# Shaping a nanobody against a GIY-YIG domain protein

The target is a GIY-YIG domain-containing protein from Pseudomonadota, and the sequence here may be one domain of it.

Target: MAFWTYMLKCADGHFYVGHSDNLEARVAAHQSGTIGGYTHCRRPVVLVWSEYFSKREEAIAAERQIKGWSRAKKRALIDGDWGLISRLARSRS

Starting nanobody: QVQLQESGGGLVQAGGSLRLSCAASGSIFSLLNLGWYRQAPGKEREFVAAITIVGNTRYADSVKGRFTISRDNAKNTVYLQMNSLKPEDTAVYYCAVWRVLTRRFAYWGQGTQVTVSS

Computed backbone of the complex, before any changes:
Amino acid sequence: MAFWTYMLKCADGHFYVGHSDNLEARVAAHQSGTIGGYTHCRRPVVLVWSEYFSKREEAIAAERQIKGWSRAKKRALIDGDWGLISRLARSRS
Amino acid sequence: QVQLQESGGGLVQAGGSLRLSCAASGSIFSLLNLGWYRQAPGKEREFVAAITIVGNTRYADSVKGRFTISRDNAKNTVYLQMNSLKPEDTAVYYCAVWRVLTRRFAYWGQGTQVTVSS
């Protein structure tokens, strides 16, 4: 069974990070407005990154990790820029 | 679960072109970052190219300017257009799910042989 960590780009340019066991349905729900809270008032939203894991705990841990990242590091993740991600991680203590 | 199947490999003379295809089963194709890796006999697997779900592309320096990766989400397919092929491009080419967060790949296919003769 697959568990997903994902990132949405909101209309205001901010990023939302979440996890789900059904990413396709979760993204559709964010886009349609059936999920309240942060993304509802910031639609349209666009899926910009996701990865899947075999265990729910792994997806939750990745979500917690990425939520703590700077905007620059989240952008580097979206762009697939491993070198920049590594440099930004070293510049933080 | 995604299943990946590569095709389009073959024998080609140096300077020639091939287009590899990677078809995926399953509804989650558009949710995946995908890439191509290659392995020549006696060598370690080498990154070739990758494409993110937003369409950003990355290339190994050895193929930059010669290879182009693209995706067609309607057909659940990733392509690798290989131009100006060289004998050193000879390898088995694998399509795989690209895990950007951990800088690793997963769920690679069976591979397709590309042989470039001098």

The site centres on a target strand, L47 to F53, with exposed backbone. Around it lie target W4, L23 and E24, and a stretch of helices and loops that includes target I66, W69 and L77 to W82.

All structures and outcomes are computed from modelled interfaces, not measured. Numbering is sequential along each chain, and residues belong to the nanobody unless marked as the target's. Each mutant is made from, and compared with, the best design so far, called the working design.

## The flanks of CDR3 and its tip

Problem: CDR3's Y107 rests against target Y52. What does Y107W do?

Solution: The modelled interaction gets stronger, and the swap enters the working design. W107 touches target W4 as well as Y52, so its larger ring probably covers more aromatic surface in this pose.

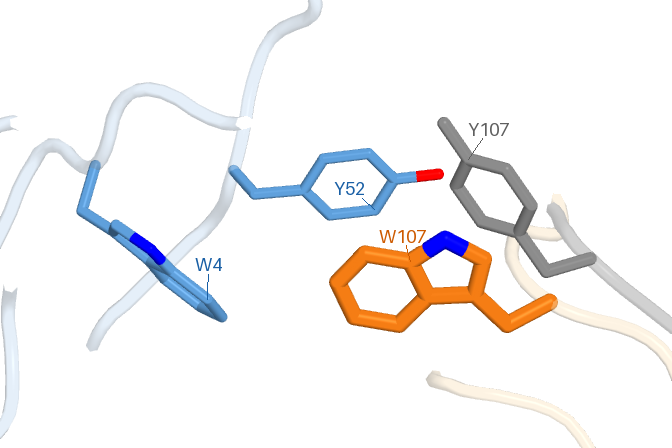
Y107W beside target W4 and Y52, with the old side chain gray, the new one orange and target residues blue. In every panel, a dashed line is a polar contact in that particular model; some don't hold up in repeat predictions, and the text doesn't count them.

Problem: CDR1's L32 touches target W4. In CDR3, R99 meets target E51 and Y52, L101 meets target W49, W69 and L77, and T102 hydrogen-bonds to target E51. What follows from L32V, R99K, L101V and T102L?

Solution: The mutant is a far poorer predicted binder. V101 no longer reaches target W69 or L77, and L102 loses the hydrogen bonds. Both losses plausibly contribute.

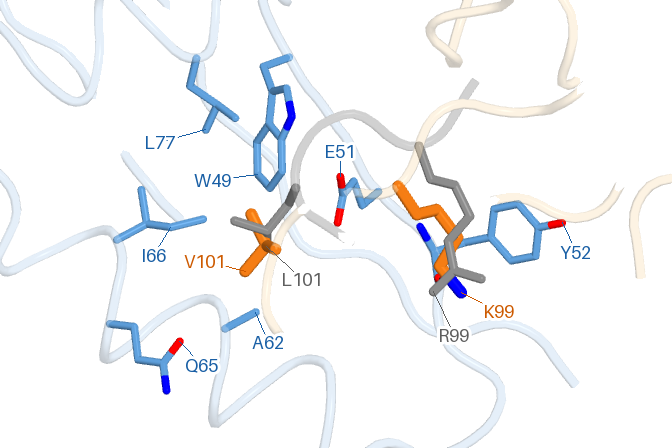
L101V and R99K with target W49, E51, Y52 and L77.

## CDR1 and the target strand

Problem: CDR1's S27 hydrogen-bonds to target E24. How does S27R fare?

Solution: Predicted binding is about the same, so serine stays. Arginine forms a salt bridge with target E24, perhaps just trading one polar contact for another of similar worth.

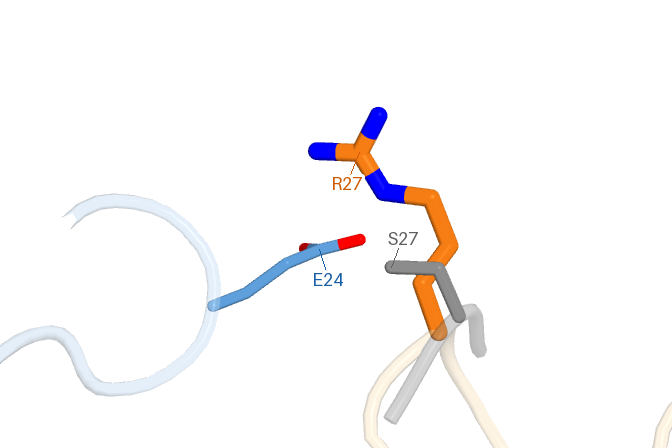
S27R beside target E24.

Problem: CDR1's I28 touches target W4, and CDR2's I53 lies across target L47, V48 and W49. What about I28T with I53P?

Solution: The modelled interaction gets much weaker. The nanobody cannot be placed reliably, so no contacts are available to explain why.

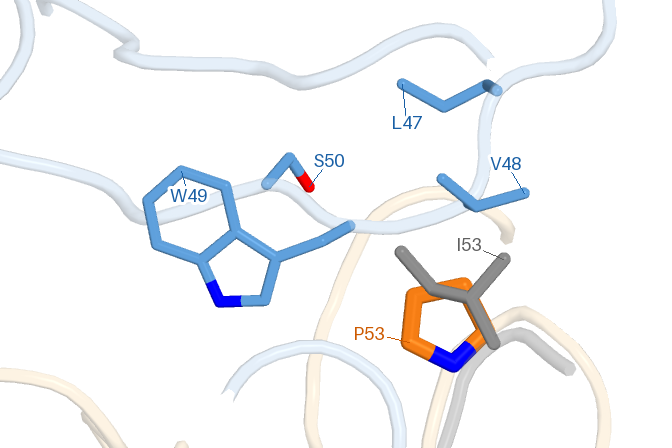
I53P with target L47 to S50.

## CDR2 and the surface around target W82

Problem: In CDR3, W98 contacts target G80 and W82, and R103 also leans on target W82. What happens with W98F and R103G?

Solution: This is a better predicted binder, and both swaps are kept. The new residues only graze the target, but N33 and N56 gain hydrogen bonds to the backbone of target S50 and I78, respectively. Less bulk in CDR3 may let the other loops settle closer.

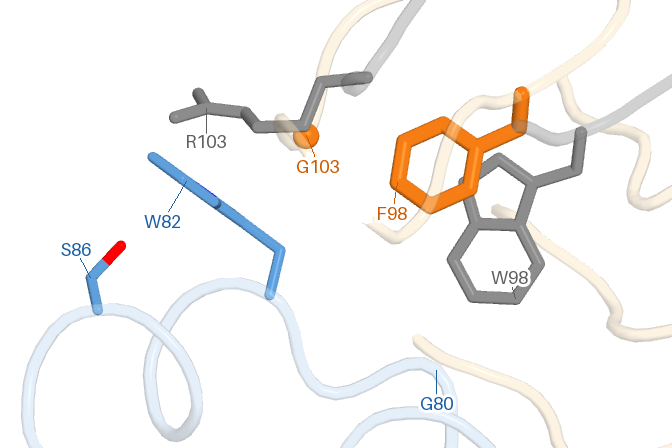
W98F and R103G with target G80, W82 and S86.

Problem: CDR2's V54 touches target V48, T102 brushes target W82, and neither CDR1's L34 nor W107 now holds a steady contact. What do L34M, V54I, T102S and W107R bring?

Solution: The modelled interaction gets stronger, and all four are carried forward. I54 spans target V48 and I78, while the other new residues touch little or nothing. Isoleucine's extra carbon is a plausible cause, though no mutant isolates it.

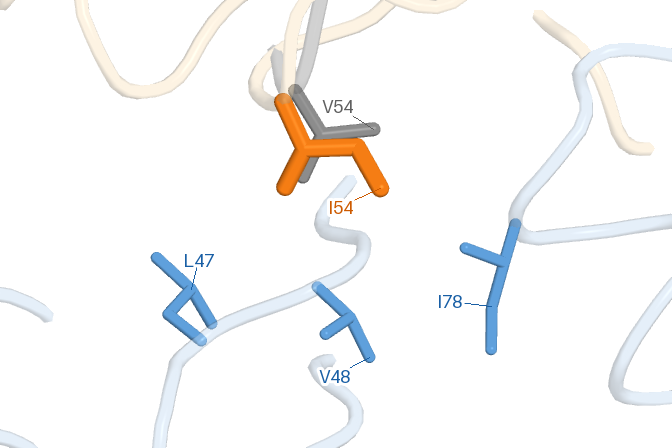
V54I with target L47, V48 and I78.

Problem: I54 spans target V48 and I78, R99 hydrogen-bonds to target Y52's backbone, and G103 and R107 skim target W82 and Y52, respectively. How do I54T, R99N, G103E and R107Y perform?

Solution: Predicted binding becomes far weaker. E103 and Y107 make closer contact, but T54 loses target I78 and L101 loses target W49. Those hydrophobic contacts may matter more than the ones gained.

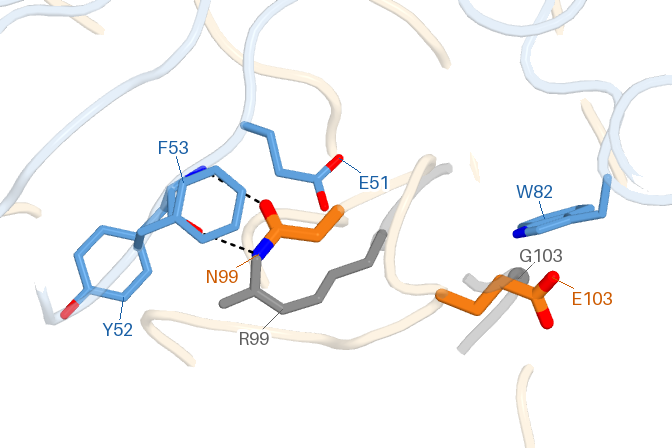
R99N and G103E with target E51, Y52, F53 and W82.

Problem: I28 now rests on target E24, and I54 on target V48 and I78. What is the effect of I28K and I54E?

Solution: The result is a poorer predicted binder. K28 finds no lasting partner, despite the acidic target E24, and E54 keeps only target V48. A carboxylate probably suits that nonpolar patch less well than isoleucine.

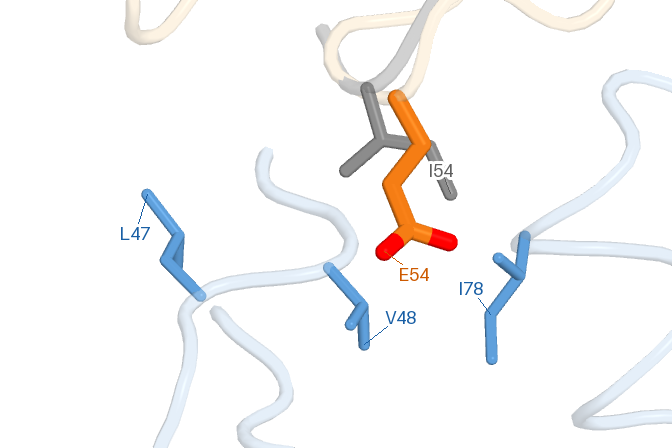
I54E with target L47, V48 and I78.

## Along the target strand

Problem: L32 contacts target W4 and Y52, I53 covers target L47 to W49, F98 meets target W82, and V100 meets target L77 and G80. What comes of L32V, I53V, F98T and V100I?

Solution: The modelled interaction weakens sharply. I100 adds target W82 and I85, but V32 retains only target W4, V53 retains only target V48, and L101 loses target L77. Even conservative shortening seems able to loosen the fit.

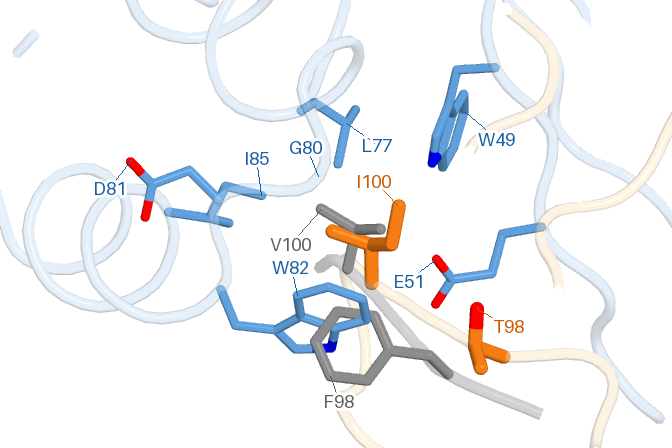
V100I and F98T with target L77, G80, W82 and I85.

Problem: I28 touches target E24, I53 covers the strand, R99 bonds to target Y52, and G103 grazes target W82. Where do I28Q, I53H, R99S and G103P lead?

Solution: They give a much poorer predicted binder. Q28, H53 and S99 hydrogen-bond to target E24, S50 and E51, respectively, yet CDR2 loses contacts with target L47, V48 and D79. The new bonds apparently cannot make up for that.

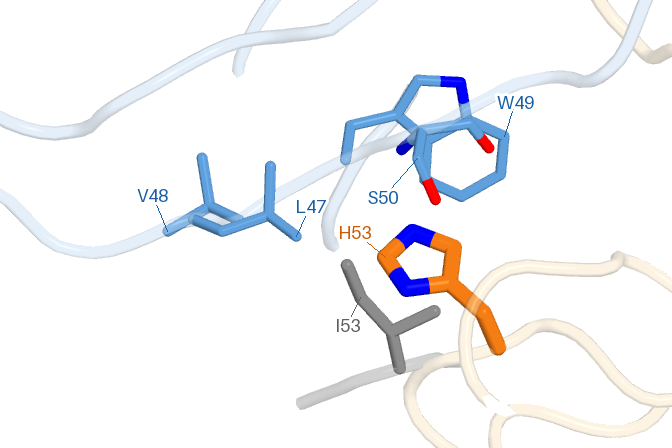
I53H with target L47 to S50.

Problem: CDR1's L31 sits against target W4 and L23, I53 against the strand, and F98 against target W82, which G103 brushes. What do L31G, I53R, F98L and G103S change?

Solution: The modelled interaction is far weaker, and the nanobody shifts. G31 keeps its backbone bond to target S50 but has no side chain to bury, while R53 leaves target L47 and V48. Reduced hydrophobic contact is a likely cause.

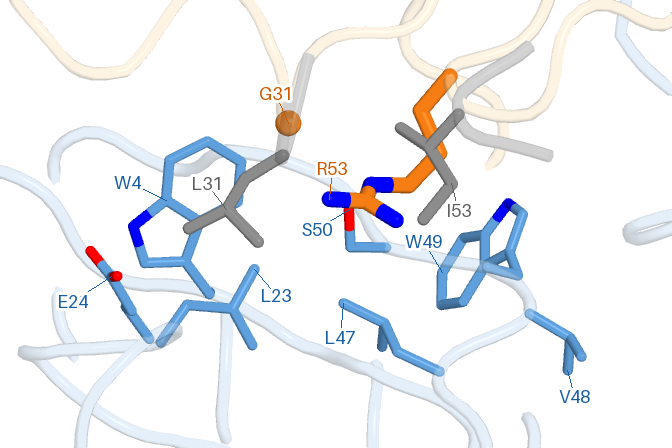
I53R and L31G with target W4, L23 and L47 to S50.

## The pocket at the CDR3 tip

Problem: V100 touches target L77 and G80, and L101 nestles among target W49, E51, I66, W69 and L77. I28 meets target E24, and G103 skims target W82. How about I28Y, V100D, L101Y and G103F?

Solution: Predicted binding is much weaker. The aromatic rings all find partners, with Y101 hydrogen-bonding to target Q65, but positions 100 and 101 both lose target L77. D100 also sits near target E51, where like charges probably repel.

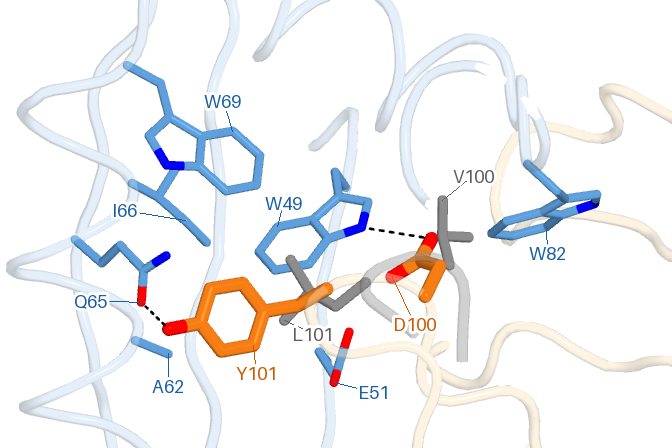
L101Y and V100D with target W49, E51, Q65 and W82.

Problem: With L101 in that pocket and G103 just touching target W82, what do L101E and G103I do?

Solution: The mutant is a far poorer predicted binder, with no dependable placement. Burying a charge in a mostly hydrophobic pocket would be costly, though no contacts confirm this explanation.

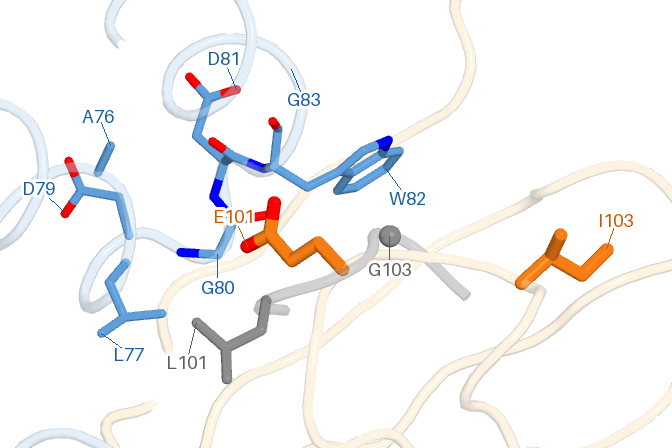
L101E and G103I laid onto the working design's pose, with target L77, G80 and W82.

Problem: I54 contacts target V48 and I78, V100 contacts target L77 and G80, and F98 and, faintly, G103 touch target W82. What results from I54N, F98S, V100T and G103T?

Solution: The modelled interaction gets far weaker. N54 and S98 hardly reach the target, and T100 trades its packing partners for target W82. These polar side chains likely match the nonpolar surfaces poorly.

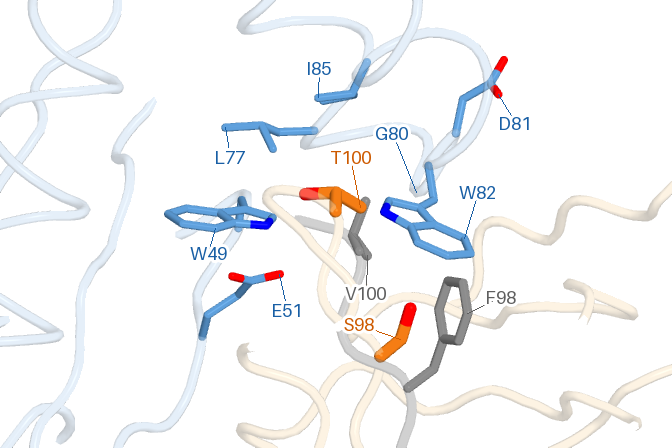
V100T and F98S with target E51, L77, G80 and W82.

Problem: I28 meets target E24, L31 meets target W4 and L23, L101 occupies the pocket, and S102 grazes target W82. How do I28G, L31V, L101F and S102G fare?

Solution: A much poorer predicted binder results. V31 keeps its partners, and F101 gains target F53 and A62 but loses target L77. Pocket shape may matter, though the contacts do not clearly explain so large a drop.

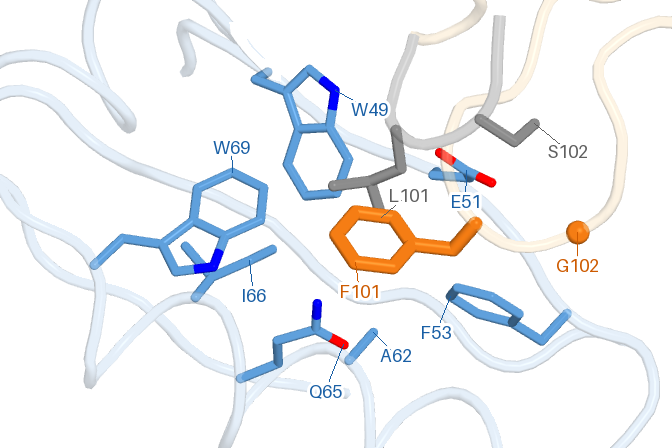
L101F and S102G with target W49, F53, A62 and W69, the old binder laid onto the new pose.

## Across the three loops

Problem: CDR2's T52 skims target I78 to G80, I53 covers the strand, L101 fills the pocket, and G103 brushes target W82. What happens with T52N, I53K, L101P and G103S?

Solution: The modelled interaction weakens greatly, and no reliable pose emerges. Possible reasons are the charge at 53 and proline at 101, which lacks both leucine's reach and a backbone NH.

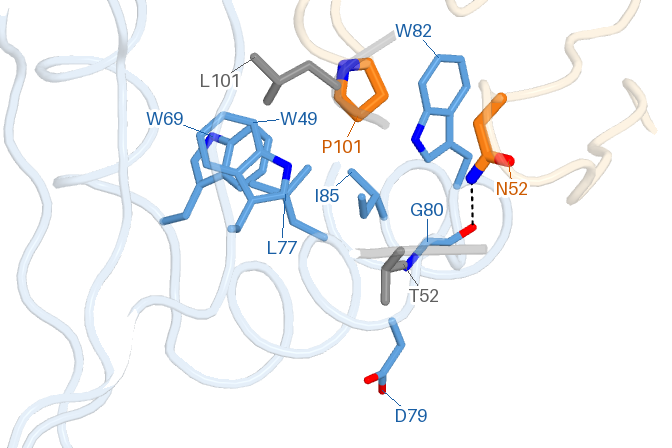
L101P and T52N with target W49, W69, L77 and D79.

Problem: I28 touches target E24, L32 touches target W4 and Y52, R99 bonds to target Y52, and V100 rests on target L77 and G80. What follows from I28F, L32Y, R99N and V100T?

Solution: This is a far poorer predicted binder. The CDR1 rings keep the same partners, while the N99 and T100 side chains hydrogen-bond to target E51. T100 loses valine's packing and L101 slips off target W49, suggesting a less snug CDR3 tip.

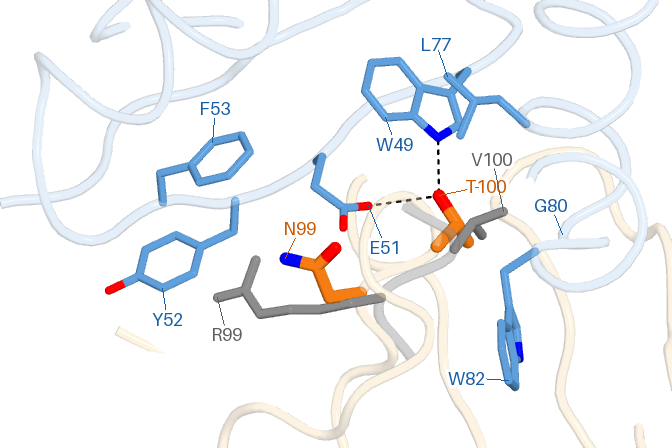
V100T and R99N with target W49, E51, Y52 and L77.

Problem: I28 meets target E24, I53 and I54 cover the strand and target I78, and R99 bonds to target Y52. What do I28D, I53V, I54T and R99D produce?

Solution: The modelled interaction gets much weaker, and the pose moves. D28 has no steady partner, V53 scarcely meets the strand, and D99 lies near target E51. Repulsion and lost packing probably outweigh T54's new hydrogen bond to target V48.

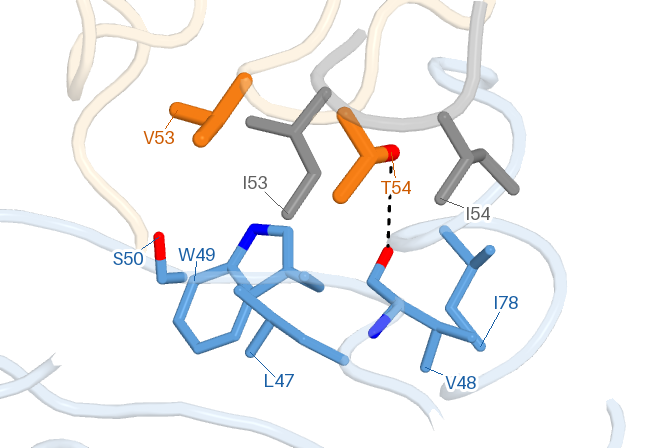
I54T and I53V with target L47 to S50 and I78.

## The whole interface

The best design carries L34M, V54I, W98F, T102S, R103G and Y107R, the last by way of tryptophan. It is a far better predicted binder than the starting nanobody, and its interface is modelled with confidence.

Best design: QVQLQESGGGLVQAGGSLRLSCAASGSIFSLLNMGWYRQAPGKEREFVAAITIIGNTRYADSVKGRFTISRDNAKNTVYLQMNSLKPEDTAVYYCAVFRVLSGRFARWGQGTQVTVSS

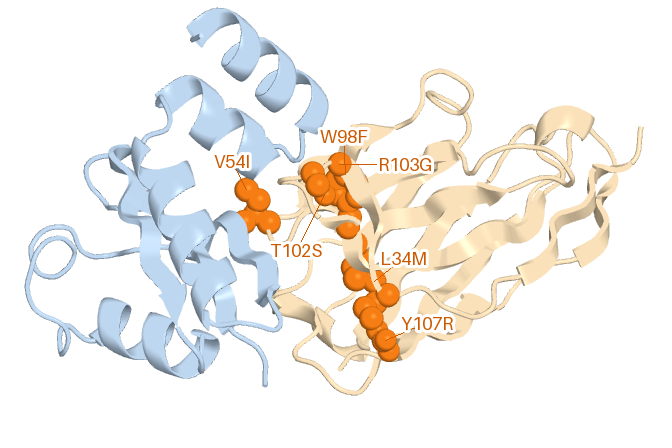
The whole complex, with the target pale blue, the binder pale orange and side chains that differ from the start as orange spheres.

The predictions favor hydrophobic side chains of the right shape, arranged around backbone hydrogen bonds from L31 to target S50 and from V100 and L101 to target E51. Leucine suits 101, in the pocket of target W49, I66, W69 and L77, with valine beside it at 100. Isoleucines at 53 and 54 cover the strand and reach target I78, and leucines at 31 and 32 cover target W4. Polar support comes from N33, N56, R99 and the salt bridge between R58 and target D81. Near target W82, the smaller pair F98 and G103 is favored over tryptophan and arginine.

Most swaps come in groups, so individual preferences remain inferences. Still, the predictions argue against shortening 53 or 101, placing rings there, putting polar or charged side chains at 53, 54, 100 or 101, and bringing acidic residues close to target E51.